Refining a minibinder against CheW

The target is the purine-binding chemotaxis protein CheW from Mesobacillus foraminis.

Target sequence: MSETSKAVIFQAGNEEFALPIFNVISIEKTEEITPVPQMPDFFMGVVKVRDHLIPAIDSEAILYQRRLQPDNQTRMIVLDADGISFGVVVKAATEIMEIPAESIHRPELAAFHKIDYLKGIATLSDRMVIILDPGRMIESLEGIKEVKAVIEGGTR

Starting binder sequence: QNFTRAQKRRLARRALRMGEDAFREAAEIYERAGGRPSPSERRTIHLRLRIATGRFEVFALFVRLLQ

Modelled complex:
């Protein structure tokens, strides 16, 4: 069984993306996101999930350098990667699907960056889905240390 | 690979078009930054370029399979 055999599919822009199911805690309707001033553009604010504050991250900012425009299809995918919980706010979260290893094409230009969070492009029937590594993705964000500081609350 | 000839043609067109779109988006970010992208903008440009080249490679694969 492949590590990418099940994935949550989400939409951003006019594209479909996949996150490994083992990183997904839940999929929530976006409720109240509390903005925090003077933070990176990808950081929409904080949201309370089961008595914990998690950062809400704008997928359109990360993937396209623009701000997501929320509507009734907008969802937040709550993820855990290396013990860090965060929400990725997406245009839609449409399904869970199996992605066969043989369907995945890895771009040959994979040596542009030290941090490579693009795992590949899956070609399925009539769809082309971009597979991401959420842990590497969140670690690659400029200003992520400032975001983590806001969430951790403070010292004892 | 279970694709019919018609599916291969559609996927080739789709891969090419989506590759072109990803490339254009990278170029737009670069131009909007005046040729001086921030670290965040550079990371997104690189992602878009890797997606675009991957799609062009998929396009080339399906063109080869169609002969």
């Amino acid at each position: 069984m492949s590590e990418t055999s099940k994935a949550v599919i989400f939409q951003a822009g006019n594209e479909e993306f996949a996150l490994p199911i083992f990183n997904v805690i839940s999929i929530e309707k976006t409720e109240e996101i509390t903005p925090v001033p003077q933070m990176p553009d990808f950081f929409m604010g904080v949201v309370k999930v089961r008595d914990h504050l998690i950062p809400a991250i704008d997928s359109e900012a990360i993937l396209y350098q623009r701000r997501l425009q929320p509507d009734n299809q907008t969802r937040m995918i709550v993820l855990d990667a290396d013990g860090i919980s965060f929400g990725v706010v997406v245009k839609a979260a449409t399904e869970i699907m199996e992605i066969p290893a043989e369907s995945i094409h890895r771009p040959e230009l994979a040596a542009f960056h030290k941090i490579d969070y693009l795992k590949g492009i899956a070609t399925l029937s009539d769809r082309m889905v971009i597979i991401l590594d959420p842990g590497r993705m969140i670690e690659s964000l400029e200003g992520i240390k400032e975001v983590k500081a806001v969430i951790e609350g403070g010292t004892r | 690979q279970n694709f019919t000839r018609a599916q291969k043609r559609r996927l080739a067109r789709r891969a090419l078009r989506m590759g072109e779109d990803a490339f254009r988006e990278a170029a737009e970010i670069y131009e909007r930054a005046g040729g001086r992208p921030s670290p965040s903008e550079r990371r997104t440009i690189h992602l878009r370029l890797r997606i675009a080249t991957g799609r062009f490679e998929v396009f080339a694969l399906f063109v080869r399979l169609l002969q």

Every structure and binding change here is a computer prediction, not a measurement.

1. Q: Claim: the candidate with F3L and E57R is predicted to bind better than the starting design. Agree or disagree? A: Disagree; predicted binding is far worse. Originally, binder Phe3 rests on target Ser125, while binder Glu57 hydrogen-bonds to the target's His105 and Glu108 backbone. Arginine might seem a good partner for acidic Glu108, but the candidate yields no reliable complex, so its contacts are unknown. The starting design remains the current lead.

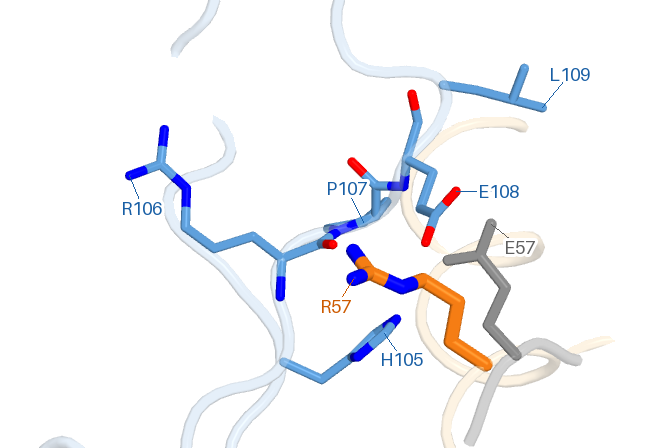
E57R overlaid on the earlier pose near target His105, Pro107 and Glu108, with the old side chain gray, the new one orange and target residues blue. Throughout, dashed lines are the polar contacts of just the one model drawn; only those that persist from model to model count as bonds in the text.

2. Q: Are R43E and G54I together expected to enhance or reduce affinity? A: They are expected to enhance it. Binder Arg43 forms a salt bridge with target Glu142, which Glu43 gives up while hydrogen-bonding to target Ser140. On the same helix, the binder's second, Gly54 hardly reaches target His105, Pro107 and Ile121, whereas Ile54 packs against all three. Filling that gap plausibly helps, though neither replacement is tested alone. Both enter the current lead.

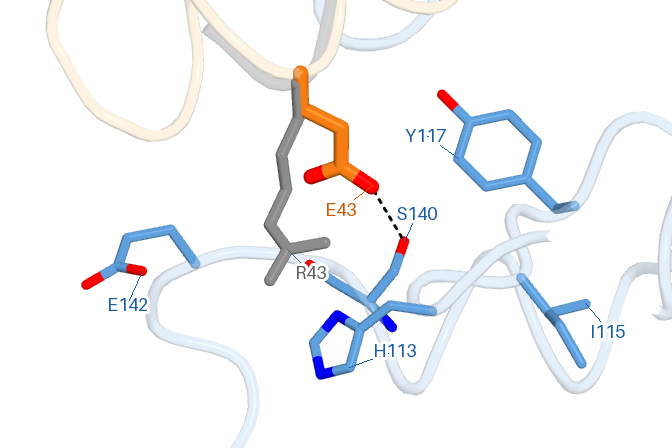
R43E beside target His113, Ser140 and Glu142.

3. Q: If we introduce F3Y, H46N and R50Y, should we expect the binder to improve? A: No, expect a decline. Binder Tyr3 hydrogen-bonds to target Thr123, and Asn46 grazes target Ile115, where His46 had no stable partner. Binder Tyr50 trades arginine's salt bridge with target Asp116 for packing on target Pro107, Ile115 and Leu118. Binder Leu47 also loses touch with that leucine. The losses may outweigh the gains, and the candidate is dropped.

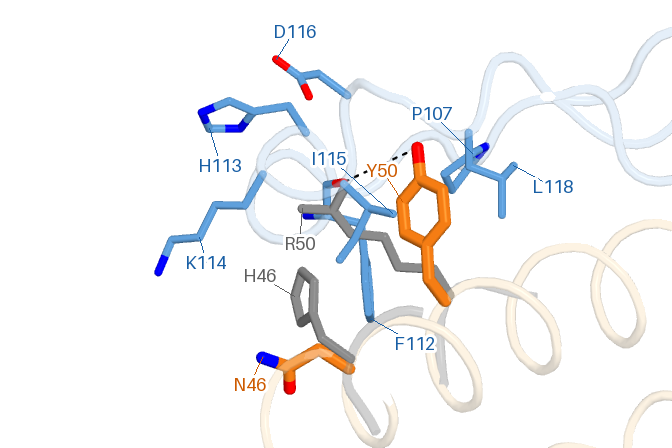
R50Y and H46N near target Pro107, Ile115, Asp116 and Leu118.

4. Q: Is binding predicted to be tighter or looser after E25S and L47Y? A: Much looser in the model, with no dependable pose. In the current lead, binder Glu25 lies against target Tyr64, near the like charge of target Glu15. Binder Leu47 nestles among target Leu63, Tyr117 and Leu118, where a larger, polar-tipped ring may not fit. Neither replacement is kept.

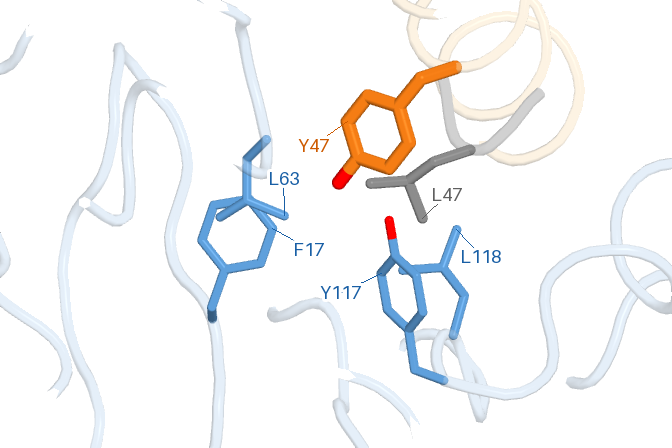
L47Y among target Phe17, Leu63, Tyr117 and Leu118.

5. Q: Would a candidate with Q1N and S40V outcompete the current lead for the target? A: No, it is predicted to lose badly. Binder Gln1 hydrogen-bonds to the backbone of target Glu102, which the shorter Asn1 only brushes. Binder Ser40 bonds to target Gln65 through both side chain and backbone; Val40 loses both links and leans on target Glu142. Branched valine may displace this end of the second helix. The current lead stands.

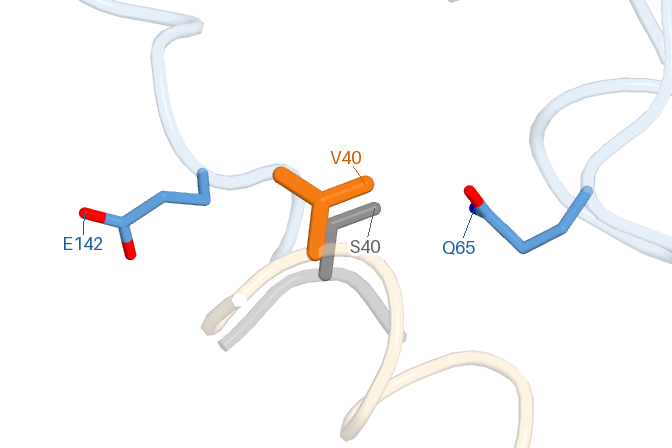
S40V with target Gln65 and Glu142.

6. Q: Claim: A15E gives a better predicted binder than the current lead. Agree or disagree? A: Disagree; it is predicted to be far worse. Ala15, on the binder's first helix, sits against target Met128. The candidate has no trustworthy pose, but a longer, charged side chain probably suits this close, nonpolar contact poorly. Alanine stays.

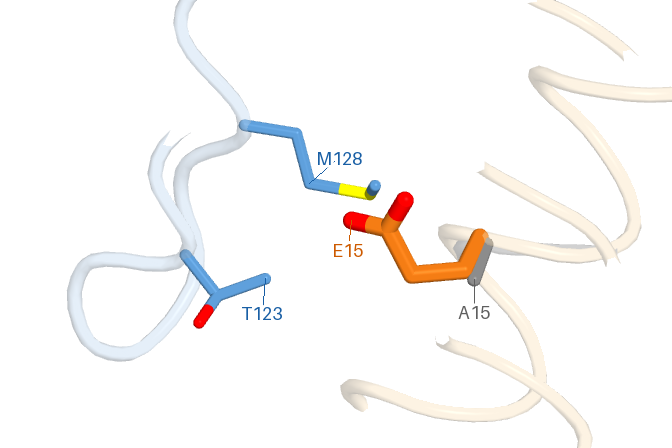
A15E superimposed on the earlier pose, by target Thr123 and Met128.

7. Q: Is the combination of Q1L, R48W and R55Q expected to enhance or reduce affinity? A: It is expected to reduce it sharply. Binder Arg48 and Arg55 both form salt bridges with target Glu15, and also touch target Tyr64 and Met128, respectively. The replacements remove both positive charges, along with the amide through which binder Gln1 can bond to target Glu102. Leaving the target's Glu15 unpaired is a plausible cause, but no convincing complex emerges to check. All three are discarded.

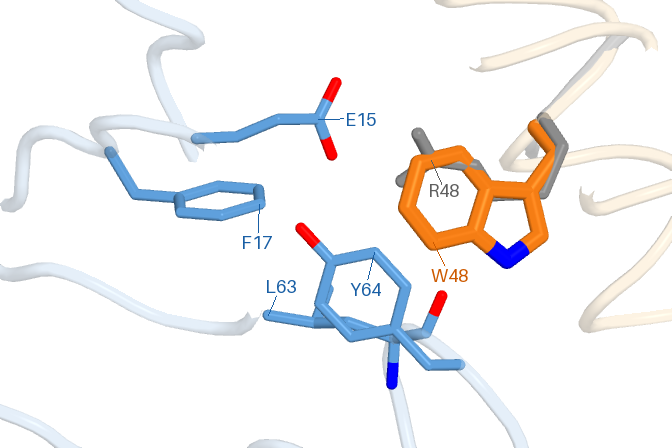
R48W placed on the earlier pose, near target Glu15, Leu63 and Tyr64.

8. Q: Should we expect an improvement from A15I and I54P? A: No, expect a steep decline. Isoleucine adds bulk where binder Ala15 already meets target Met128. Proline shrinks binder Ile54's reach toward target His105, Pro107 and Ile121, and tends to break helices. Either could explain why the model cannot place this candidate with confidence. The current lead is unchanged.

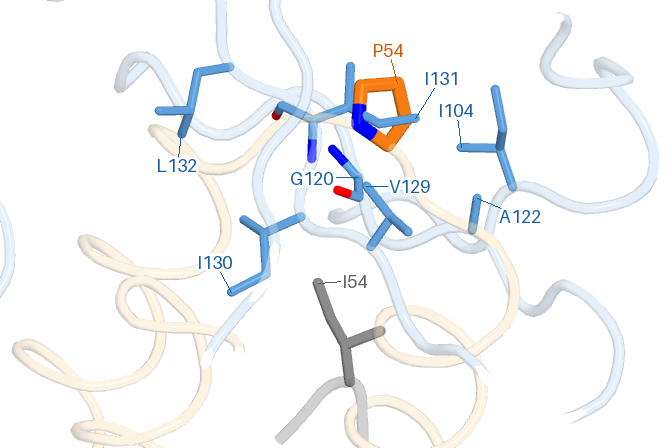
I54P overlaid on the earlier pose, with target Ile104, Gly120 and Ile130.

9. Q: Does the model predict tighter or looser binding after A15Q and L47I? A: Far looser, without a settled pose. Glutamine again enlarges binder position 15 beside target Met128. Isoleucine keeps position 47 hydrophobic but branches nearer the backbone, which may spoil leucine's fit against target Leu63, Tyr117 and Leu118. Their effects cannot be separated, and neither is retained.

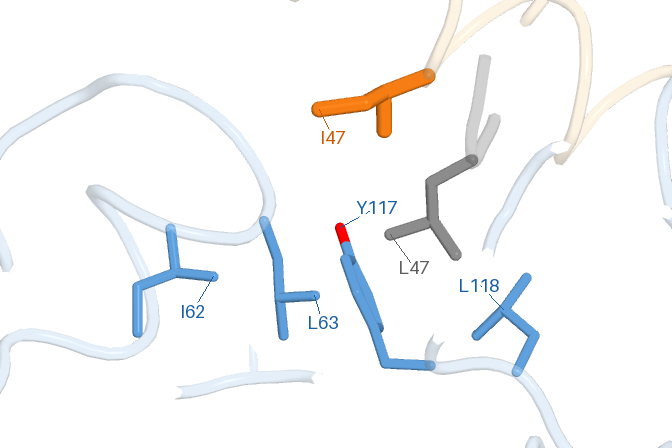
L47I beside target Leu63, Tyr117 and Leu118.

10. Q: Would the V58I candidate outcompete the current lead? A: Yes, the prediction is that it would. Binder Val58 touches target His105, Thr123 and Met128. Ile58 keeps these partners and reaches target Ile121, which binder Ile51 stops touching. A salt bridge also appears between binder Arg10 and target Asp126. One extra carbon seems to fill this largely nonpolar patch better, and V58I joins the current lead.

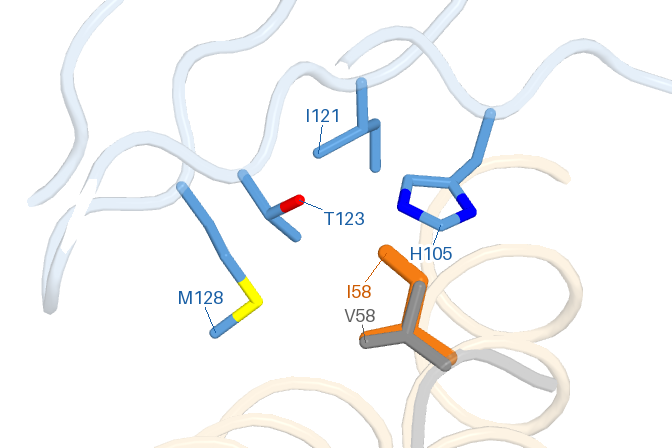
V58I among target His105, Ile121, Thr123 and Met128.

11. Q: Claim: S40A, H46E and L61M together improve predicted binding. Agree or disagree? A: Disagree; the prediction is about equal. Binder Ala40 loses serine's side-chain bond to target Gln65 but keeps the backbone one. Binder Glu46 gains contact with target Ile115, and Met61 settles on target His105, which Leu61 only skims. These changes may be minor or may cancel out. None is carried forward.

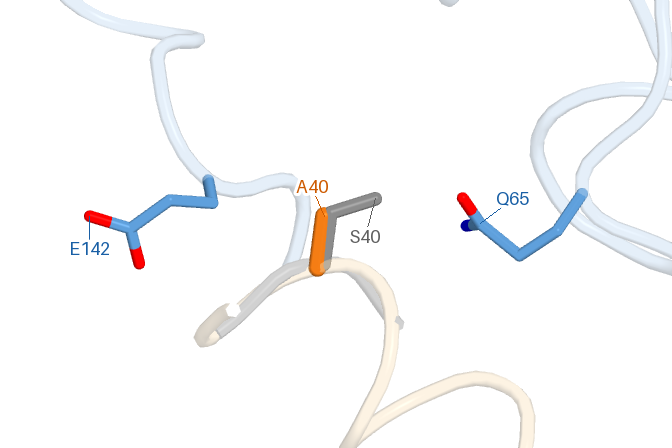
S40A near target Gln65 and Glu142.

12. Q: Are R14L, H46E and R50E expected to enhance or reduce affinity? A: They are expected to enhance it. Binder Leu14 gives up arginine's bond to the backbone of target Asp126, stays on target Met128 and adds target Arg127. Binder Glu46 again meets target Ile115. Binder Arg50, by now only grazing target Leu118, becomes a glutamate that packs on target Pro107 and Leu118 and hydrogen-bonds to target His113 and the backbone of Lys114 and Ile115. Backbone NH groups suit a carboxylate, so this network is an attractive explanation, though the credit belongs to the trio. All three enter the current lead.

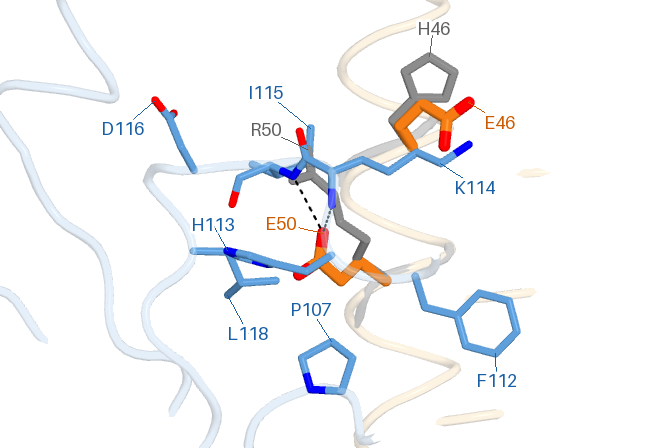
R50E and H46E by target His113, Lys114, Ile115 and Leu118.

13. Q: If we introduce S40A and R48Q, should we expect a better binder? A: No, expect a decline. Binder Ala40 again keeps only its backbone bond to target Gln65. Binder Gln48 stays on target Tyr64 and bonds to the backbone of target Leu63, but loses arginine's salt bridge with target Glu15. A neutral hydrogen bond may be a poor substitute for that charge pair. The candidate is set aside.

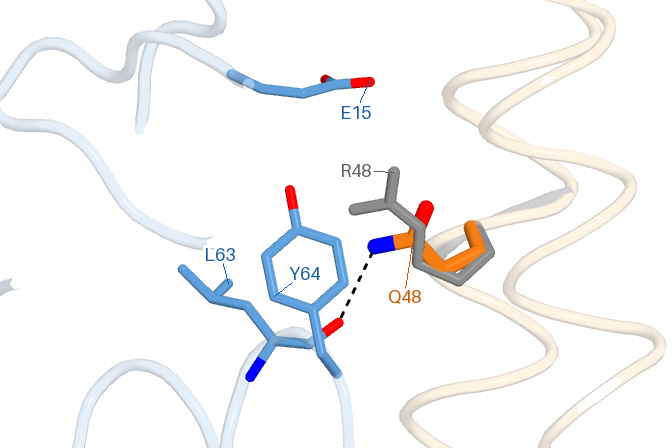
R48Q with target Glu15, Leu63 and Tyr64.

14. Q: Is modelled binding tighter or looser after I51N? A: Much looser in the model. Binder Ile51, midway along the second helix, packs against target Leu118 and Ile130. No credible pose is found with asparagine, whose smaller, polar side chain would probably leave a gap and lack hydrogen-bond partners there. Isoleucine stays.

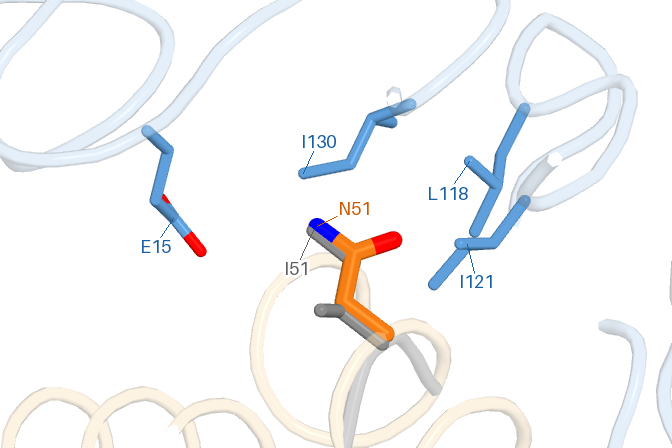
I51N superimposed on the earlier pose, near target Leu118, Ile121 and Ile130.

15. Q: Would S40A alone outcompete the current lead? A: Plausibly not; they are predicted to be evenly matched. The binder's backbone bond to target Gln65 survives, so serine's hydroxyl appears dispensable. This points to R48Q as the source of the decline in candidate 13. Ser40 is retained.

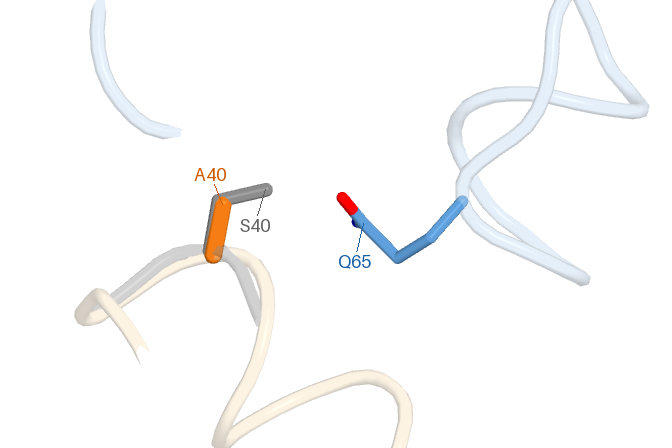
S40A beside target Gln65.

16. Q: Claim: F3L alone gives a better predicted binder. Agree or disagree? A: Disagree; it is predicted to be about equal. Binder Phe3, in the opening loop, lies on target Leu124 and Ser125, while Leu3 scarcely reaches the serine. That packing seems to matter little, which casts suspicion on E57R in candidate 1, although the surrounding design has since changed. Phe3 remains.

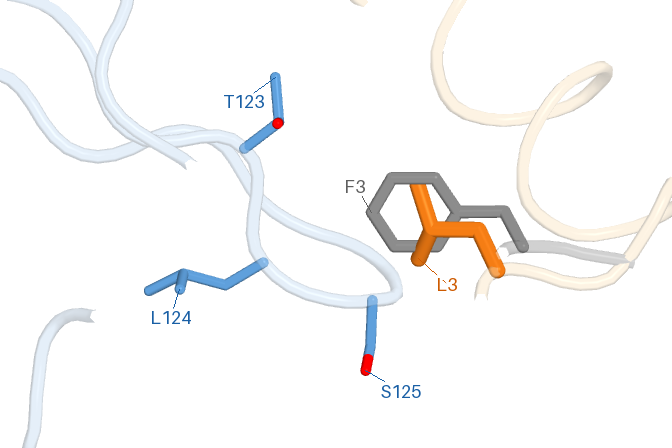
F3L near target Thr123, Leu124 and Ser125.

17. Q: Are E43F and I58H expected to enhance or reduce affinity? A: They are expected to reduce it greatly. Binder Phe43 exchanges glutamate's hydrogen bond to target Ser140 for packing on target Ile62, Tyr117, Ser140 and Leu141. Binder His58 still touches target His105, Ile121 and Met128, and hydrogen-bonds to target Thr123. These contacts do not readily explain the drop, though a polar ring may sit poorly in isoleucine's place. Both replacements are dropped.

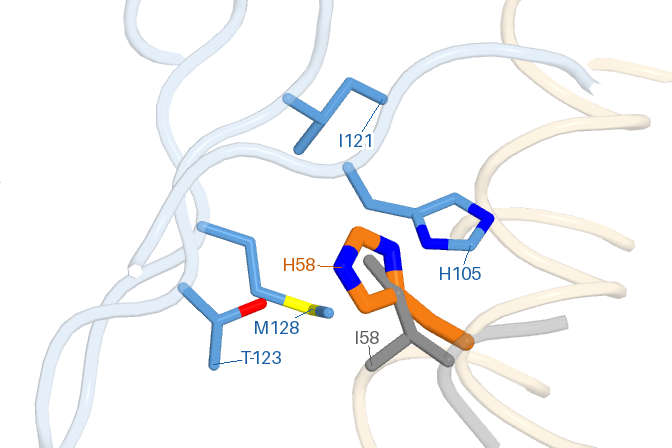
I58H among target His105, Ile121, Thr123 and Met128.

18. Q: If we introduce F62L, should we expect the binder to improve? A: No, expect no meaningful change. Binder Phe62 only brushes target Thr123, and Leu62 has no lasting target contact, so there seems little to lose. The current lead is kept.

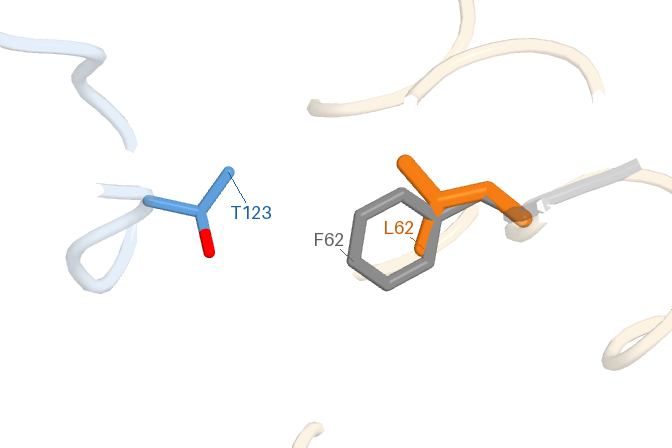
F62L near target Thr123.

The best design overall is candidate 12, which carries R14L, R43E, H46E, R50E, G54I and V58I and is predicted to bind far better than the starting design, with a confidently modelled interface.

Final binder sequence: QNFTRAQKRRLARLALRMGEDAFREAAEIYERAGGRPSPSERETIELRLEIATIRFEIFALFVRLLQ

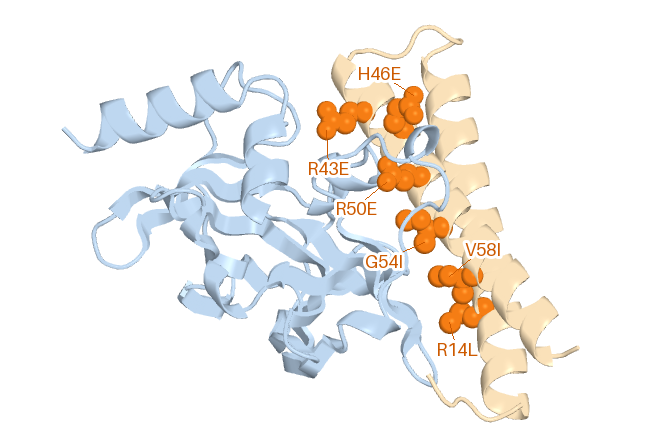
The final complex, with the target pale blue, the binder pale orange and side chains that differ from the start as orange spheres.

For this target, the predictions favor a hydrophobic stripe along the binder's second helix. Leu47 and Ile51 cover target Leu63, Leu118 and Ile130, while Ile54 and Ile58 cover target His105 and Ile121. On the binder's first helix, they favor a small residue at position 15, against target Met128. Evidence from single replacements supports Ala15, Ile51 and Ile58; the others rest on combined changes.

Around this core, the predictions favor polar groups matched to local partners: binder Arg48 and Arg55 for target Glu15, binder Glu50 for the target loop from His113 to Ile115, binder Glu43 for target Ser140, and binder Glu57 for the backbone of target Glu108. Binder Thr44 and the backbone of Ser40 hold target Gln65. The binder also tolerates leucine at 3 or 62 and alanine at 40.

The predictions argue against enlarging binder position 15, reshaping Leu47, making 51 or 58 polar, placing proline at 54 or valine at 40, reversing the charge at 57, and removing the arginines that face target Glu15.